# Side-chain replacements in a nanobody against bacterioferritin

The target was bacterioferritin from Planctomycetota.

Target sequence: MDKEKIIEILNKVRVEELTAIMQYLQHHYRAKGINSPGVSEIFKKISITEMKHAYIVAERITALGGMPTTKIDKINVPEKLEDMIKENYEVEKVAIEDFKKCIKEVSEDITTRRMLEDILADEEEHLDELGKLLED

Starting nanobody, numbered sequentially along the chain: QVQLVESGGGLVQSGDSLRLSCTASGRISSFIYVGWYRQAPGKRRELVADINYLGNTGYADSVKGRFTISRDNTKDTVYLQMNSLKPEDTAVYYCNAYSHSEKKFYWGKGTQVTVSS

Backbone model:
Amino acid sequence: MDKEKIIEILNKVRVEELTAIMQYLQHHYRAKGINSPGVSEIFKKISITEMKHAYIVAERITALGGMPTTKIDKINVPEKLEDMIKENYEVEKVAIEDFKKCIKEVSEDITTRRMLEDILADEEEHLDELGKLLED
Amino acid sequence: QVQLVESGGGLVQSGDSLRLSCTASGRISSFIYVGWYRQAPGKRRELVADINYLGNTGYADSVKGRFTISRDNTKDTVYLQMNSLKPEDTAVYYCNAYSHSEKKFYWGKGTQVTVSS
């Protein structure tokens, strides 16, 4: 597989990771209400995990001779804590499907594939954790 | 404690086929990837093939087109079908698995494959 194509795929992943960092942090800062202390800490914890993902992806981009992007997408900051949880749950669902697609596209580069698989496992844990917050 | 047990090694002639099996004492599907490494005398251990929990496979260039990895989750077993064997494939073959939840690699004890010319 062409290194330039792998770099392009990884920079799309990096945009998603940087966007997630900023969104989870903003939700952490804005969280309020009786349930907010625990939920706010979950948002912070997830943002830190996304920071680790972003730098690991950037290290791989650099190793392949590429330039890691600094771009982010628009973030969403709902007013209510429950809506923040729902928003992040949907973002994680989309991210998981995006990672599965990326993993398939880079499968001939075992190093890149394994890196993305480890990150994907974290994203699945995030989805499970957020899902538990939404259960009755 | 998960254990990985390899089987199916042996002595064969160049051009022959062998099928290696790796059976896990726990659920094989709980590992992010499971695969095979090999180590020839005096050589570094090298990745041969792996398969992830999504079913995507990876192969070393030296075995591509000749070896096929597959998984049977109902038997908690991963297989390596080795066709068109060469003397250069002679090595101890090790099963390896990675657990994301434990951040830990598991290794089998290995099975010898010897390919005579």

All structures and binding outcomes here were predicted by computer, and none was measured.

## Step 1: Y33Q + G58P + H100Y

Applied to the starting binder, Y33Q + G58P + H100Y was predicted to be highly detrimental to binding. Binder Y33 had rested against target R114, G58 had grazed target I110 and R113, and H100 had hydrogen-bonded to target D118, D122 and E125. The variant could not be placed reliably, leaving its new contacts unknown. Tyrosine may have been too long to reproduce histidine's bonds, but no replacement was tested separately.

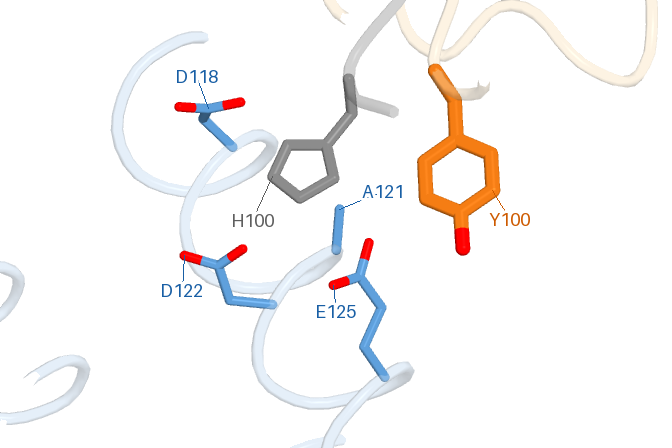
H100Y overlaid on the earlier pose, with the old side chain gray, the new one orange and target D118, A121, D122 and E125 blue. Throughout, dashed lines are the polar contacts of just the one model drawn; a bond that most other predictions lack is treated as absent in the text.

## Step 2: I32R + D50W + Y98F

With I32R + D50W + Y98F, predicted affinity fell far below that of the best design so far, still the starting nanobody. Binder I32 had lain against target E117, D50 had formed salt bridges with target R113 and R114, and Y98 had hydrogen-bonded to target D118. No dependable pose emerged. Tryptophan lacks aspartate's charge and phenylalanine lacks tyrosine's hydroxyl, so lost polar pairings were a plausible cause.

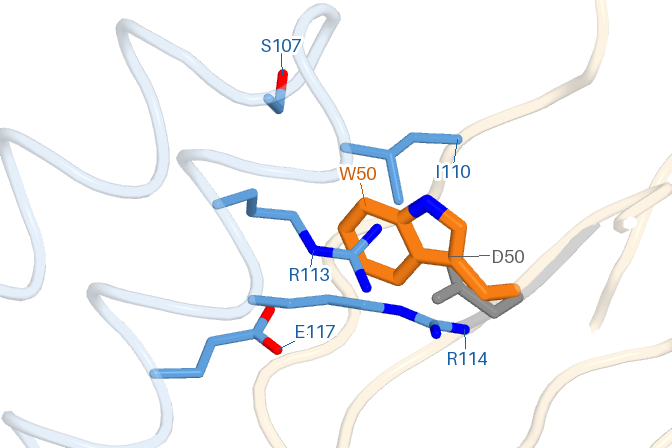
D50W overlaid on the earlier pose, beside target S107, I110, R113, R114 and E117.

## Step 3: L54E + Y98H

The prediction for L54E + Y98H was reduced binding. Binder L54 had leaned on target K100, and the variant's placement was too uncertain to show what replaced that contact. Glutamate can pair with lysine, but leucine may have suited the lysine's hydrocarbon stem better. The shorter histidine at binder position 98 may also have fallen short of target D118.

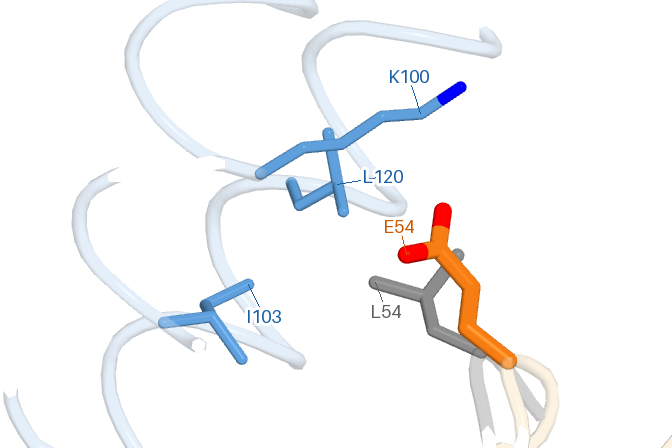
L54E near target K100, I103 and L120.

## Step 4: I32R

Compared with the best design so far, I32R alone gave a negative computed outcome. An arginine beside target E117 might seem a natural match, yet no trustworthy pose was found, suggesting that this spot preferred a compact hydrophobic side chain. The loss was smaller than in step 2, so D50W, Y98F or both had probably added to the damage there.

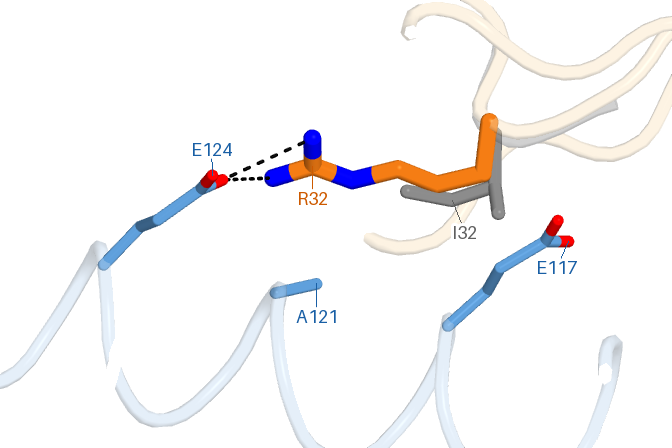
I32R near target E117, A121 and E124.

## Step 5: D50Y + Y53R

D50Y + Y53R led to a large loss of predicted affinity. The pair removed the binder's charge partner for target R113 and R114, along with the tyrosine that hydrogen-bonded to target E124. Arginine could in principle have paired with that glutamate, but the variant had no reliable pose to show it. Giving up the D50 salt bridges was again a likely contributor.

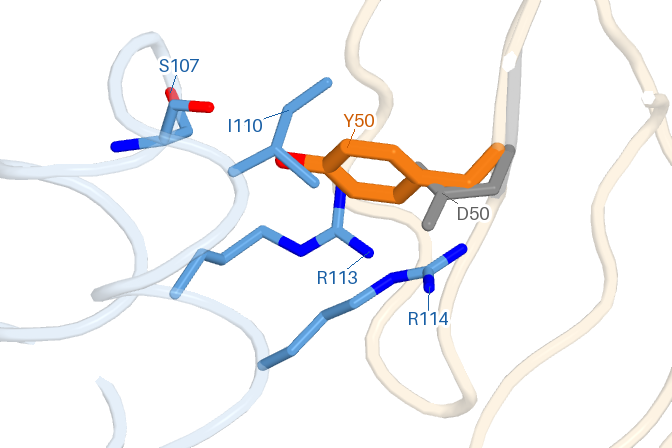
D50Y overlaid on the earlier pose, beside target S107, I110, R113 and R114.

## Step 6: L54V + N56Y + T57S

Carrying L54V + N56Y + T57S, the binder was expected to hold the target much more loosely. Beyond the contact of L54 with target K100, binder N56 had only brushed target I103 and K104, and T57 target S107 and R113. Valine may have lacked leucine's reach, or tyrosine may have crowded the surface, but the uncertain pose left this open.

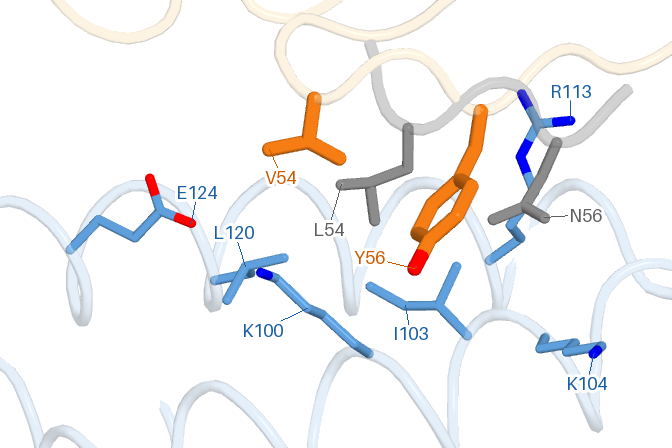
N56Y and L54V near target K100, I103, K104, R113, L120 and E124.

## Step 7: Y33K + D50P + K103I

Y33K + D50P + K103I was predicted to be very harmful to binding, and no credible complex was obtained. Lysine put a positive charge where binder Y33 had met target R114, just as proline removed the negative charge of D50 and constrained the backbone. Isoleucine also erased the charge of binder K103, which had lightly touched target D118 and D122. Any of these could have contributed.

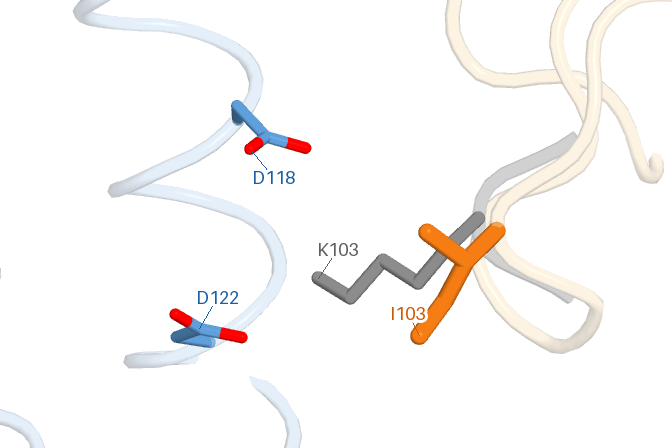
K103I overlaid on the earlier pose, beside target D118 and D122.

## Step 8: N52L + Y53D + Y59K

For N52L + Y53D + Y59K, modelled affinity dropped sharply against the best design so far. Binder N52 had hydrogen-bonded to target E117, which a leucine side chain cannot do. Aspartate at position 53 risked repelling target E124, while Y59 had only skimmed target I110. These explanations remained inferences, since the variant's position was unresolved.

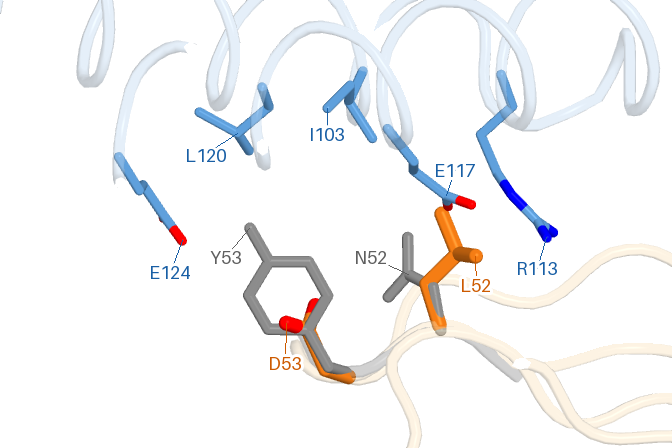
N52L and Y53D overlaid on the earlier pose, beside target I103, R113, E117, L120 and E124.

## Step 9: Y33Q + D50E + L54D

The computed verdict on Y33Q + D50E + L54D was greatly reduced binding, without a settled pose. Glutamate kept the charge of binder D50, though its extra length may have spoiled the fit to target R113 and R114. Equally, the binder had lost the ring facing target R114 and the leucine facing target K100, so D50E could not be singled out.

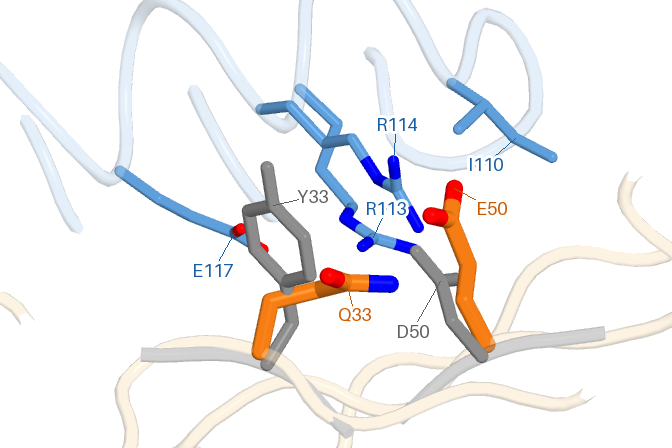
D50E and Y33Q overlaid on the earlier pose, beside target I110, R113, R114 and E117.

## Step 10: G58A + Y98L

Against the best design so far, G58A + Y98L came out strongly negative for predicted binding. Alanine added just a methyl group where binder G58 had approached target I110 and R113, whereas leucine removed the hydroxyl that bonded to target D118. That lost bond was a reasonable suspect, although no convincing pose was available to check it.

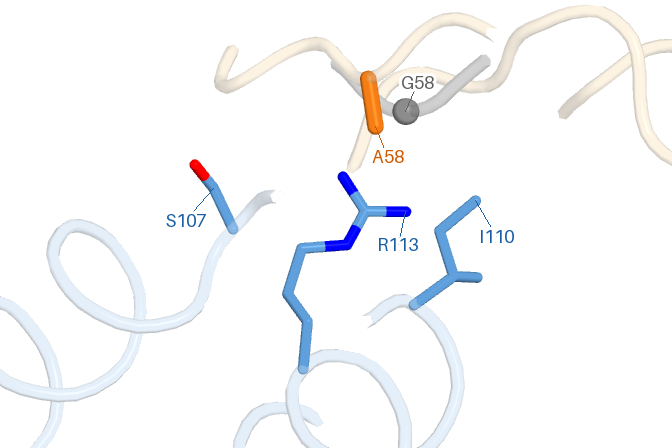
G58A near target S107, I110 and R113.

## Step 11: Y33H + K103Y

Y33H + K103Y brought a steep loss in predicted affinity and could not be positioned with confidence. Histidine offered target R114 a smaller ring, and tyrosine took away the binder's positive charge near target D118 and D122. Both changes may have mattered, but the modest original contacts did not readily explain so large a drop.

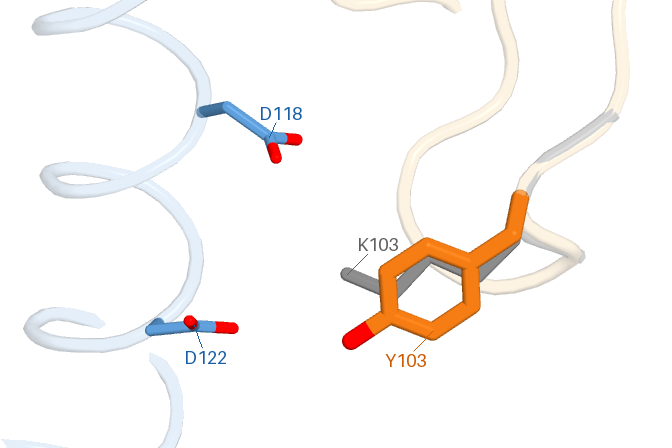
K103Y overlaid on the earlier pose, beside target D118 and D122.

## Step 12: G58W

With G58W, the binder was predicted to grip the target much more tightly. Where glycine had made only glancing contact, tryptophan lay against target E108 and I110 and hydrogen-bonded to the E108 backbone. Its broad ring and NH donor apparently used surface that glycine had left uncovered.

Elsewhere, binder I32 gained contact with target D118 and D50 with target I110, while H100 lost its hydrogen bond to target E125. This variant became the best design so far.

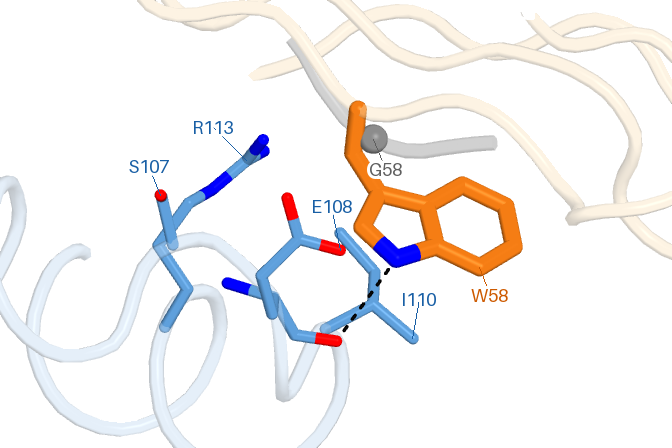
G58W near target S107, E108, I110 and R113.

## Step 13: N96G + Y98P

Added to the G58W design, N96G + Y98P was predicted to be detrimental to binding. Binder position 96 had no lasting target contact before or after, but proline at 98 gave up both the hydrogen bond and the close fit to target D118.

Other contacts shifted: binder I32 traded target D118 for A121, L47 traded target I110 for R114, N52 met target R113, and Y53 no longer lay against target E124. Glycine and proline may have altered the shape of CDR3, and both were discarded.

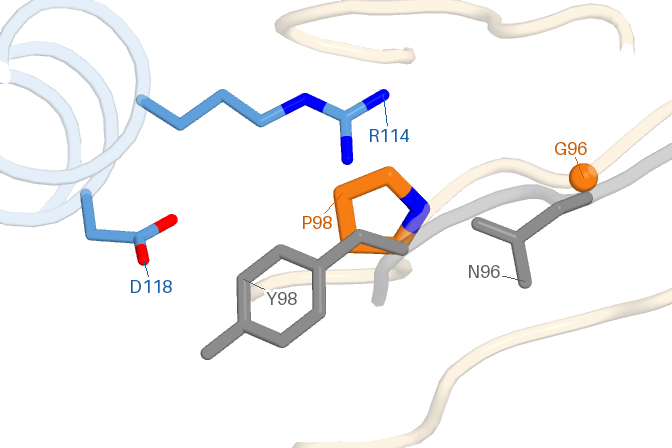
Y98P and N96G near target R114 and D118.

## Step 14: I32L + N56V

With I32L + N56V, predicted affinity rose above that of the G58W design. Binder L32 settled against target A121, where isoleucine had touched E117 and D118. V56 stayed in light contact with target I103, K104 and R113 and also brushed S107, while binder L47 lost target I110. Leucine's different branching may have suited the small, nonpolar alanine, though the credit could not be divided. Both replacements were carried forward.

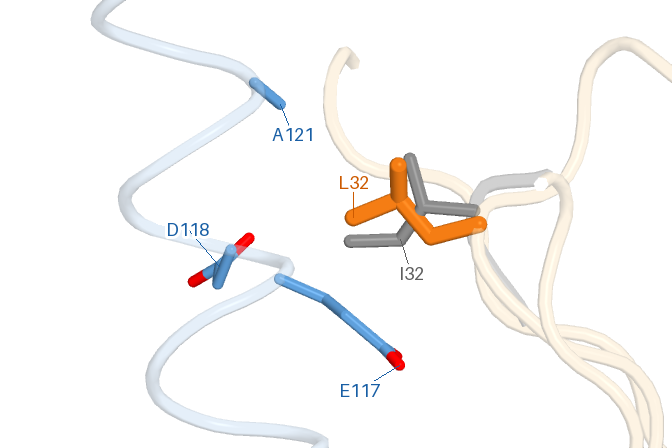
I32L near target E117, D118 and A121.

## Step 15: Y33R + G55D + F105Y

Y33R + G55D + F105Y was predicted to enhance binding over the best design so far. Binder R33 kept tyrosine's contact with target R114, despite their like charges, and added salt bridges to target E117 and D118. Those acids probably offset the repulsion. Lysine at this position had accompanied D50P in step 7, so that result was no fair test of positive charge.

Binder positions 55 and 105 had no persistent target contact before or after, making R33 the likeliest contributor, though it was not isolated. Binder L47 regained target I110, the V56 backbone hydrogen-bonded to target R113, and H100 lost its contacts with target D118. All three replacements were kept.

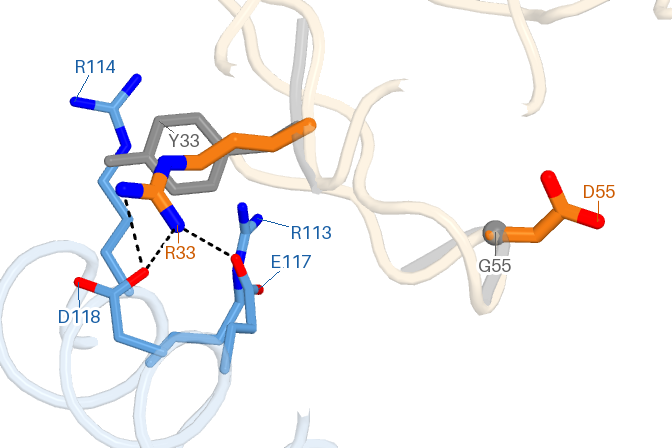
Y33R and G55D near target R113, R114, E117 and D118.

## The resulting design

The best design overall carried I32L + Y33R + G55D + N56V + G58W + F105Y. It had a confidently modelled interface and was predicted to bind far better than the starting nanobody.

Final sequence: QVQLVESGGGLVQSGDSLRLSCTASGRISSFLRVGWYRQAPGKRRELVADINYLDVTWYADSVKGRFTISRDNTKDTVYLQMNSLKPEDTAVYYCNAYSHSEKKYYWGKGTQVTVSS

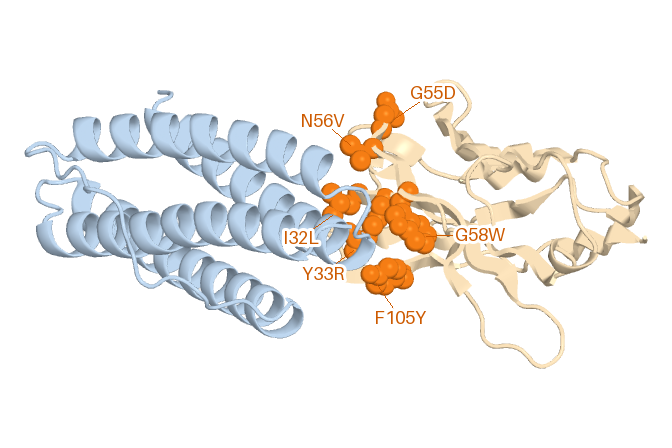
The whole final complex, with the target pale blue, the binder pale orange and side chains that differ from the start as orange spheres.

## What this target wanted from a binder

The predictions favored charge matching along a helical surface of the target. Binder D50 paired with target R113 and R114, while R33 paired with target E117 and D118. Hydrogen-bonding side chains surrounded them in the final model: binder Y37 to target R114, N52 to E117, Y53 to E124 and H100 to D122.

They also favored nonpolar cover around this polar center. The clearest case was tryptophan at binder position 58, over target E108 and I110, the only gain traced to a single replacement. Binder L47 also covered target I110, L54 met target K100 and I103, and L32 finally spanned target E117, D118 and A121.

The predictions argued against arginine at binder position 32, even with acidic target residues nearby. Every variant that replaced binder D50, L54 or Y98 also fared worse, although always alongside other changes. The safer reading was to keep those residues, preserve the existing polar pairs and add contact where the binder had only skimmed the target.